Side-chain preferences of a nanobody designed against ribonuclease VapC

The target was VapC, a bacterial ribonuclease from a family best known as the toxins of toxin–antitoxin systems. The modelled binding site spanned helices, strands and loops, and offered a mixture of charged side chains, nonpolar surface and exposed backbone.

Target sequence: MRPAAAPRILVDSSLWIEYYRPDGRRHRREAVRDALAQDRVATSAIILIEVLQGAMTLEAYDALRDDFAALHWLDLTRATAEQAARVGFDLRRRGETVPATDLMIAATALNHECRLWHLDDHFERIARVVPLQQQKFR

The binder was a 117-residue nanobody, numbered here sequentially along its chain rather than by an antibody convention.

Starting sequence: QVQLQESGGGLVQAGGSLRLSCAASGSLSRFKIVGWYRQAPGKQRELVAVIQSDYPDYADSVKGRFTISRDNAKNTVYLQMDSLRPEDTAVYYCNAYRPGSLPENYWGQGTQVTVSS

Predicted structure:
Amino acid sequence: MRPAAAPRILVDSSLWIEYYRPDGRRHRREAVRDALAQDRVATSAIILIEVLQGAMTLEAYDALRDDFAALHWLDLTRATAEQAARVGFDLRRRGETVPATDLMIAATALNHECRLWHLDDHFERIARVVPLQQQKFR
Amino acid sequence: QVQLQESGGGLVQAGGSLRLSCAASGSLSRFKIVGWYRQAPGKQRELVAVIQSDYPDYADSVKGRFTISRDNAKNTVYLQMDSLRPEDTAVYYCNAYRPGSLPENYWGQGTQVTVSS
Repeated sequence: MRPAAAPRILVDSSLWIEYYRPDGRRHRREAVRDALAQDRVATSAIILIEVLQGAMTLEAYDALRDDFAALHWLDLTRATAEQAARVGFDLRRRGETVPATDLMIAATALNHECRLWHLDDHFERIARVVPLQQQKFR
Repeated sequence: QVQLQESGGGLVQAGGSLRLSCAASGSLSRFKIVGWYRQAPGKQRELVAVIQSDYPDYADSVKGRFTISRDNAKNTVYLQMDSLRPEDTAVYYCNAYRPGSLPENYWGQGTQVTVSS
């Protein structure tokens, strides 16, 4: 009756920066481009802030804002924050810390059943304590 | 409160197969995400296979050899392991996860898998 749809992809800021950089690695940029063409890409408030704040001009800022307006938006809620806090707590009990922004991004992916694409070891550490579907691009 | 119990582990020769089962004491259908982790001696625990909304995903090291499935009617999660290698030797843990609940993360006791050459 209902075939399982491929999960949406939450693209972390680290990979967005690679996508927009002219000298970014080809396979990374092509992966993001292909996911965009398939209408699979989602974003959230933290990723929006991190990407847009890095624009070098207002013209670039406006272009990025328009690009992001076409993406699937994933809300950050109190439940997301509590989930992120618990993940951070569990990691600290194992002697590991990750930034709160990465915890929120990971919790967003878990709460919205997305696959997380990134370049950051922090998400691999998070995956040791919660079943985060994630892919670190090499 | 849900308890998870793994079974089906054991000793097997390289190239062989095992099927792990994880029985849940409560309703497994309440968990969006179920999966299998493993931990080899001296190594960090790693996510091996996960399924959410009937969409499975696997660690690169096991893709094509392992298959995860869930049967909510039987409150059971399975891991079919084919073409086993000595490096698959580990304790395997069943995991169930429901965002927004406390606790959110449930673990089984683990079952040993040993693959001999």

All structures and effects were computed, not measured experimentally. In each round, a script made a substitution in the current lead, the best design so far, and the variant was compared with that lead.

In the first round, the Tyr55Ile mutant showed diminished predicted binding. In the binder's CDR2 loop, Tyr55 had rested against target Ala5, Ala6 and Pro7, whereas the isoleucine variant could not be placed reliably. A branched aliphatic group may have been a poor replacement for the flat ring.

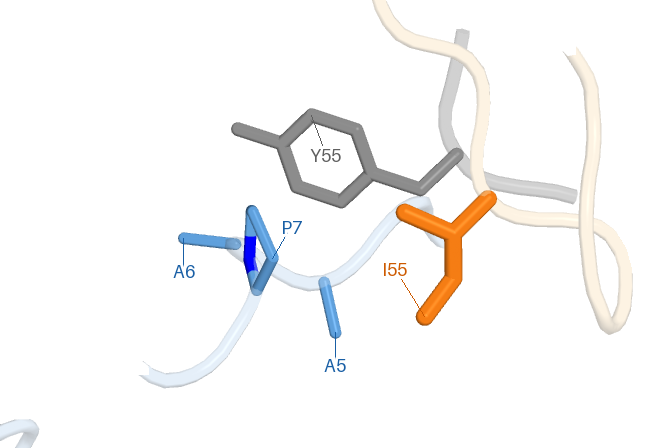
Tyr55Ile, with the old side chain in gray, the new one in orange, and target Ala5, Ala6 and Pro7 in blue. Here and below, any dashes link polar atoms that lie close in one sampled model; the text counts only contacts that most of the models share.

The model suggested that Val50Tyr, also in CDR2, left affinity far lower than before. Valine had packed against target Gln133, and with tyrosine no dependable binding mode emerged, perhaps because the ring had too little room.

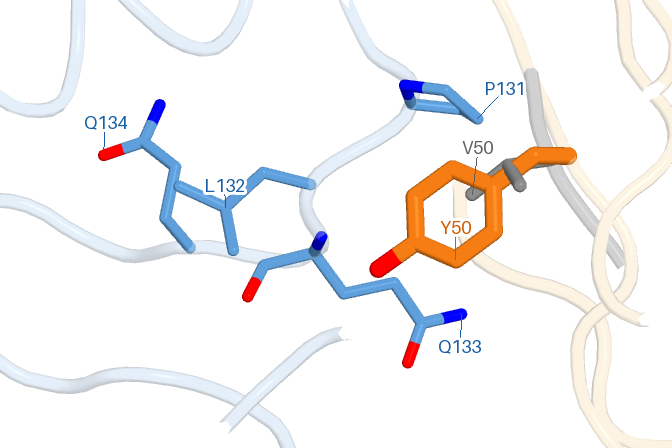
Val50Tyr, overlaid on the earlier design's pose, beside target Pro131, Leu132, Gln133 and Gln134.

Introducing Asp54Glu into CDR2 kept predicted affinity about the same. Aspartate had only grazed target Ala4, and the longer glutamate packed against it, but binder Arg45 lost its hydrogen bond to the backbone of target Arg128. These changes may have offset each other, and the substitution was not retained.

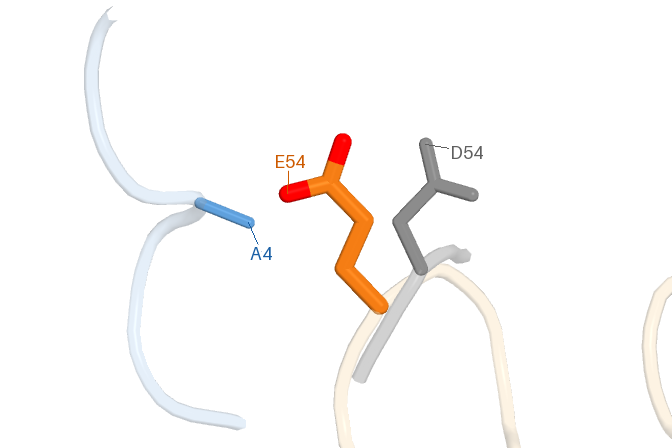
Asp54Glu beside target Ala4.

Introducing Asn105Gly into CDR3 greatly decreased computed affinity. Asparagine had hydrogen-bonded to the backbone of target Val129, while the glycine variant gave no trustworthy complex. Removing the side chain probably sacrificed that contact and may also have loosened the loop.

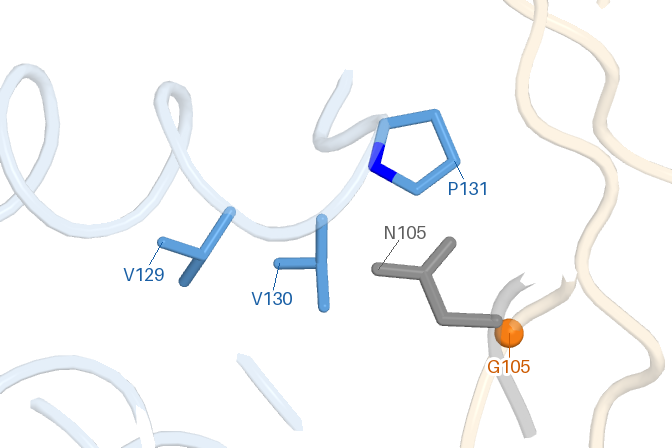
Asn105Gly with target Val129, Val130 and Pro131.

With Asn105Trp, predicted binding stayed roughly level. Tryptophan gave up the bond to target Val129 but lay against target Arg86, suggesting that packing could compensate in a way unavailable to glycine. The current lead kept its asparagine.

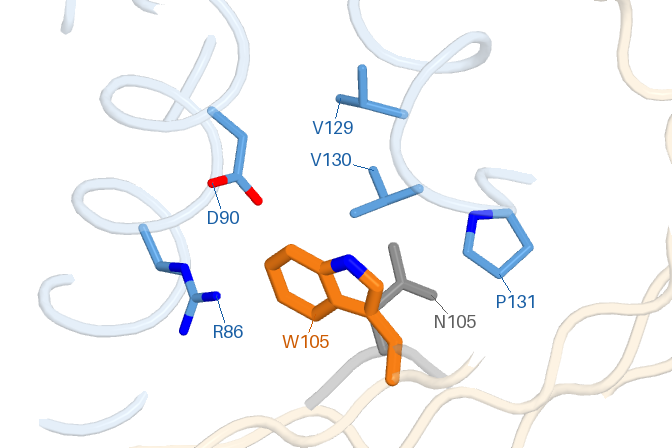
Asn105Trp among target Arg86, Asp90, Val129, Val130 and Pro131.

In the Asp54Val variant, the modelled interaction was greatly weakened. No reliable pose was found, and the original glancing contact with target Ala4 did not explain so large an effect. Since glutamate had been tolerated, the loop may have depended on an acidic or polar residue here.

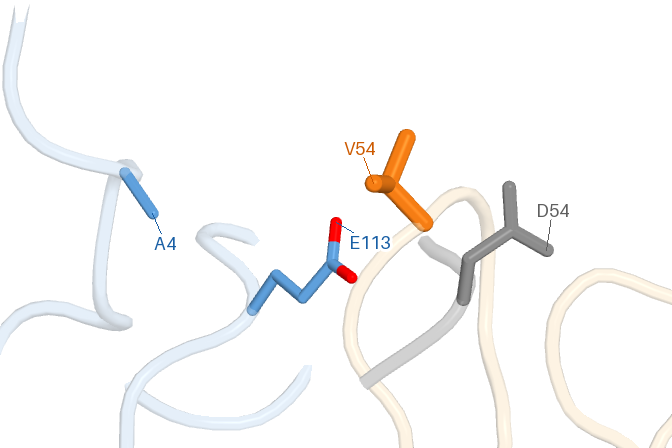
Asp54Val with target Ala4 and Glu113.

The Asp54Tyr mutant showed reduced predicted binding. Where aspartate had brushed target Ala4, tyrosine left the placement of the binder uncertain. The loss was smaller than with valine, but pointed toward a preference for negative charge.

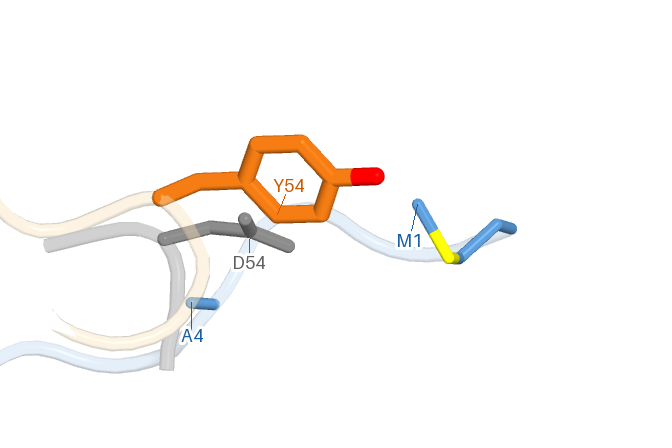
Asp54Tyr near target Met1 and Ala4.

According to the model, Tyr97His in CDR3 left affinity lower than before. Tyrosine had hydrogen-bonded to target Gln83 and nestled against target Leu110, Val130 and Pro131. Histidine gave no convincing complex, and its smaller, more polar ring was presumably less suited to that nonpolar patch.

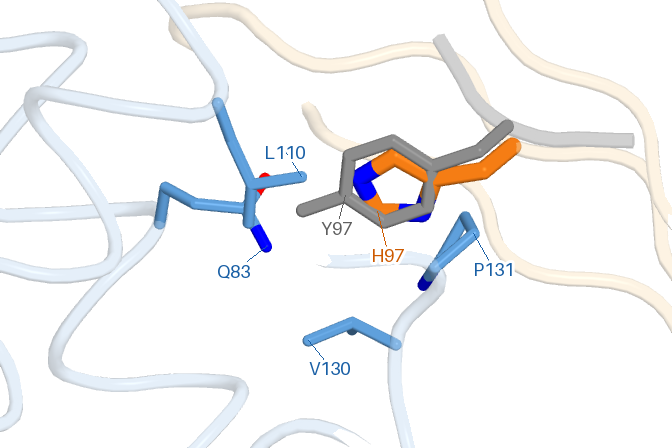
Tyr97His with target Gln83, Leu110, Val130 and Pro131.

Placing Tyr55Phe in the binder roughly maintained its expected affinity. Phenylalanine kept contact with target Ala6 and Pro7, lost Ala5 and formed a backbone hydrogen bond to Gln133, while binder Lys63 approached the similarly charged target Arg115. Set beside the isoleucine result, this suggested that the ring mattered more than the hydroxyl. The starting design remained the current lead.

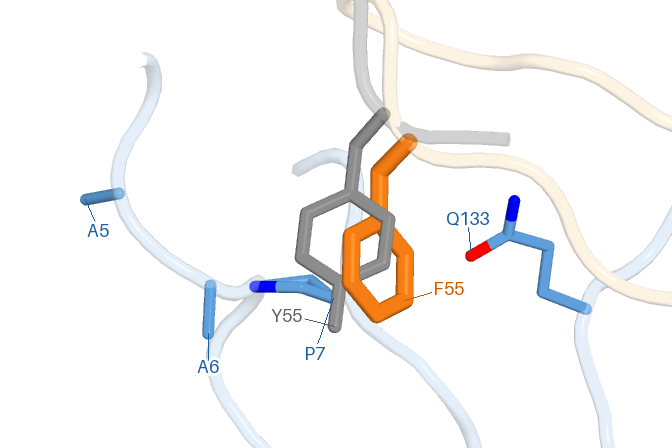
Tyr55Phe with target Ala5, Ala6, Pro7 and Gln133.

Introducing Val50Ile sharply decreased predicted affinity. Although isoleucine is just one carbon larger, the packing against target Gln133 gave way to an unresolved binding mode. Together with the tyrosine result, this implied a tight limit on size.

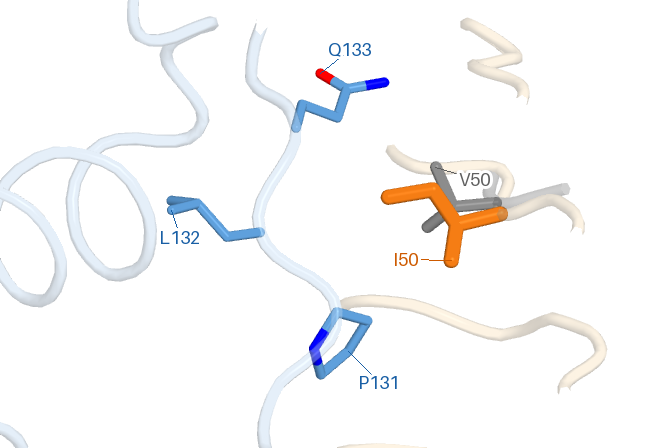
Val50Ile beside target Pro131, Leu132 and Gln133.

For Ser53Tyr in CDR2, computed binding fell steeply. Serine had hydrogen-bonded to target Glu113, and the variant had no credible pose. Tyrosine also carries a hydroxyl, but its bulky ring probably held that group too far out to serve the same role.

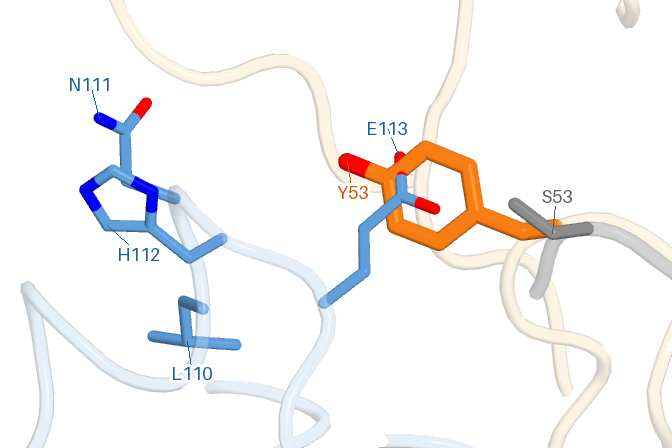
Ser53Tyr, superimposed on the earlier design's pose, with target Leu110, Asn111, His112 and Glu113.

In the Asp57Ile variant, the predicted interaction was much weaker. This CDR2 aspartate had formed a salt bridge with target Arg115 and touched target Gln133. Isoleucine cannot pair with a charge, which may explain why the binder could no longer be positioned with confidence.

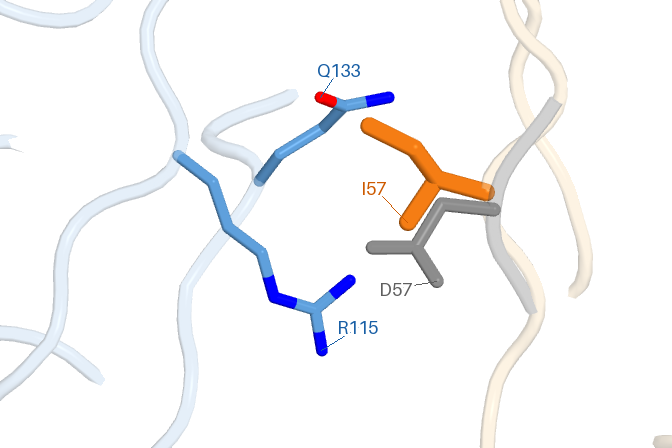
Asp57Ile, overlaid on the earlier design's pose, with target Arg115 and Gln133.

The CDR3 mutant Pro99Thr showed greatly enhanced predicted binding and became the current lead. Proline had rested on target Asn111, whereas threonine lay against target Leu110, and the backbone of binder Gly100 gained a hydrogen bond to target Gln83. Binder Gln52 moved its hydrogen bond from the target backbone at Glu113 to that at Leu110. Releasing the proline's constraint plausibly let the loop settle better, outweighing the approach of binder Lys63 to the positive target Arg115.

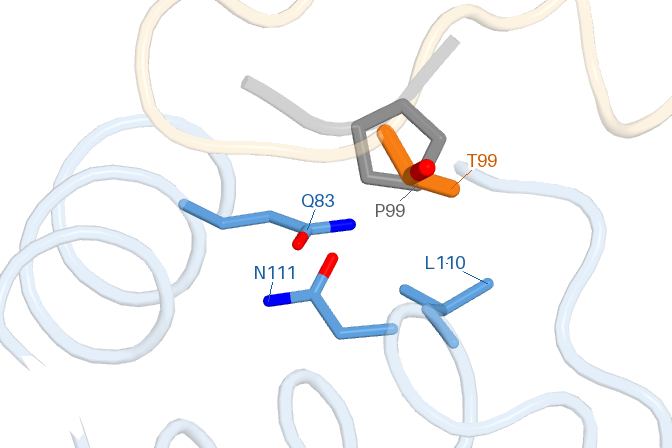
Pro99Thr with target Gln83, Leu110 and Asn111.

The model suggested that Gly100Ser left affinity below that of the new lead. The glycine backbone had hydrogen-bonded to target Gln83 and Asn111, but serine only skimmed target Ala79 and Gln83, and binder Tyr97 also lost its bond to Gln83. Even a small side chain apparently disturbed the close approach of CDR3.

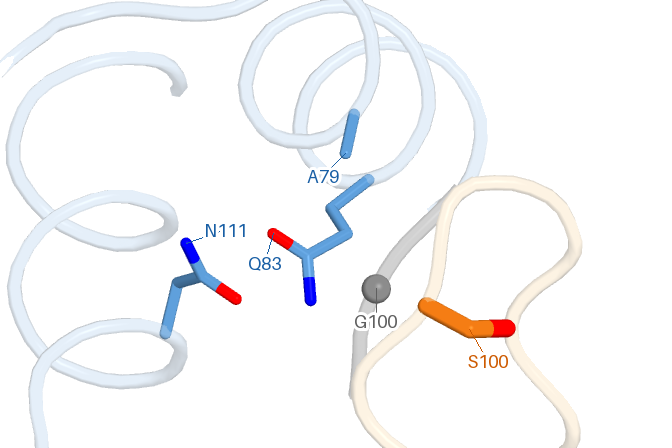
Gly100Ser with target Ala79, Gln83 and Asn111.

Introducing Pro103Ile into CDR3 lowered expected affinity. Proline had packed against target Arg86, and isoleucine reached Glu82 and Gln83 as well. However, binder Gly100 lost its bond to target Gln83, and binder Ser101 parted from target Ala79. The wider packing seemed to come at the expense of the loop's shape.

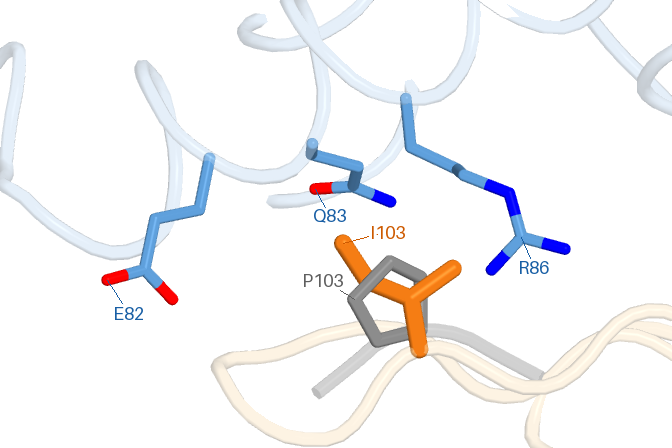
Pro103Ile beside target Glu82, Gln83 and Arg86.

Adding Gln52Tyr to CDR2 increased predicted affinity, and it was carried forward with Pro99Thr. Tyrosine surrendered the hydrogen bond to the backbone of target Leu110 but stayed against target Glu113. Elsewhere, the backbone of binder Tyr58 gained hydrogen bonds to target Arg115 and Gln133, binder Asp60 formed a salt bridge with Arg115, and binder Lys63 no longer sat near that arginine. The benefit may therefore have been indirect, arising from a better seating of the neighbouring segment.

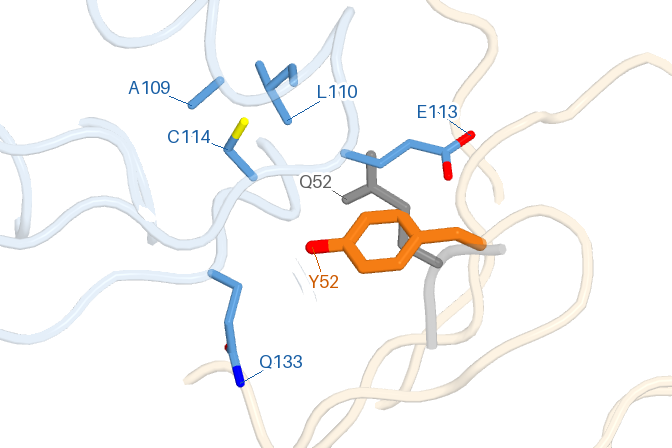
Gln52Tyr with target Ala109, Leu110, Glu113, Cys114 and Gln133.

With Ser101Asp in CDR3, predicted binding went down. Both side chains lay against target Ala79 and Glu82, and binder Tyr97 gained packing against target Gln83. Repulsion between the new carboxylate and Glu82 was a likely cause, and the serine was kept.

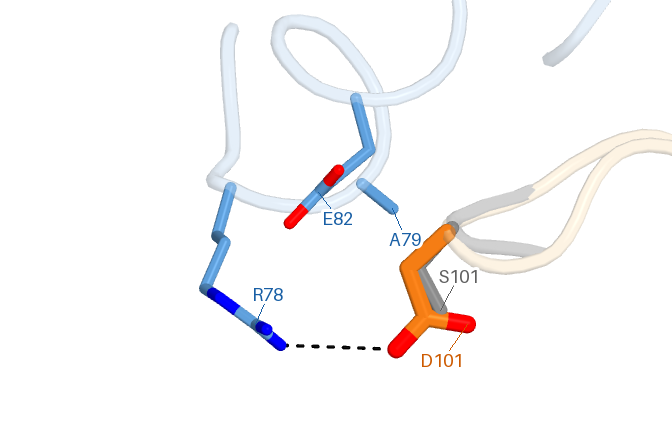
Ser101Asp beside target Arg78, Ala79 and Glu82.

The best design overall combined Pro99Thr and Gln52Tyr. Its predicted binding was far better than that of the starting nanobody, although its interface was modelled with only moderate confidence.

Final sequence: QVQLQESGGGLVQAGGSLRLSCAASGSLSRFKIVGWYRQAPGKQRELVAVIYSDYPDYADSVKGRFTISRDNAKNTVYLQMDSLRPEDTAVYYCNAYRTGSLPENYWGQGTQVTVSS

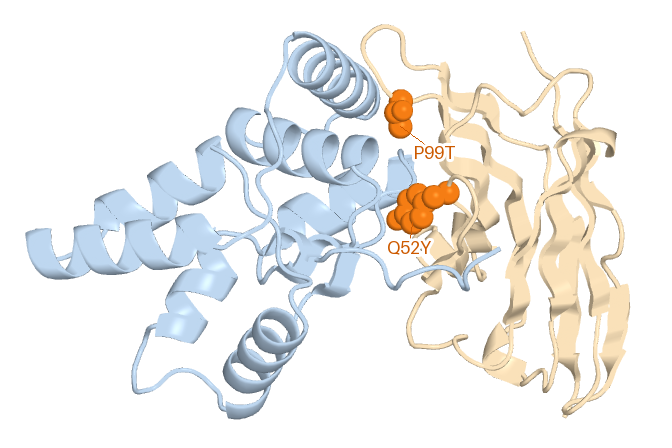
The final complex, with the target in pale blue, the binder in pale orange and the side chains introduced by Gln52Tyr and Pro99Thr as orange spheres.

Taken together, the predictions favored a CDR3 with Tyr97 covering the target's Leu110, Val130 and Pro131, threonine rather than proline at position 99, and Gly100 bringing its backbone to target Gln83 and Asn111. Neutral Ser101 and rigid Pro103 suited the adjoining helix, and position 105 appeared to need a side chain able to reach the target. The binder's framework, including Tyr37 and Leu47, also contacted the target between Ala127 and Gln133, but was not varied.

In and around CDR2, the predictions favored a compact Val50, Tyr52 and a small hydrogen-bonding Ser53 against target Glu113, an acid at position 54 and an aromatic ring at 55. Complementary charges completed the modelled interface, with binder Asp57 and Asp60 facing target Arg115 and binder Lys32 facing target Glu113. The changes they disfavored were added bulk at binder positions 50, 53 or 100, loss of the acid at 54 or 57, and a negative charge beside target Glu82.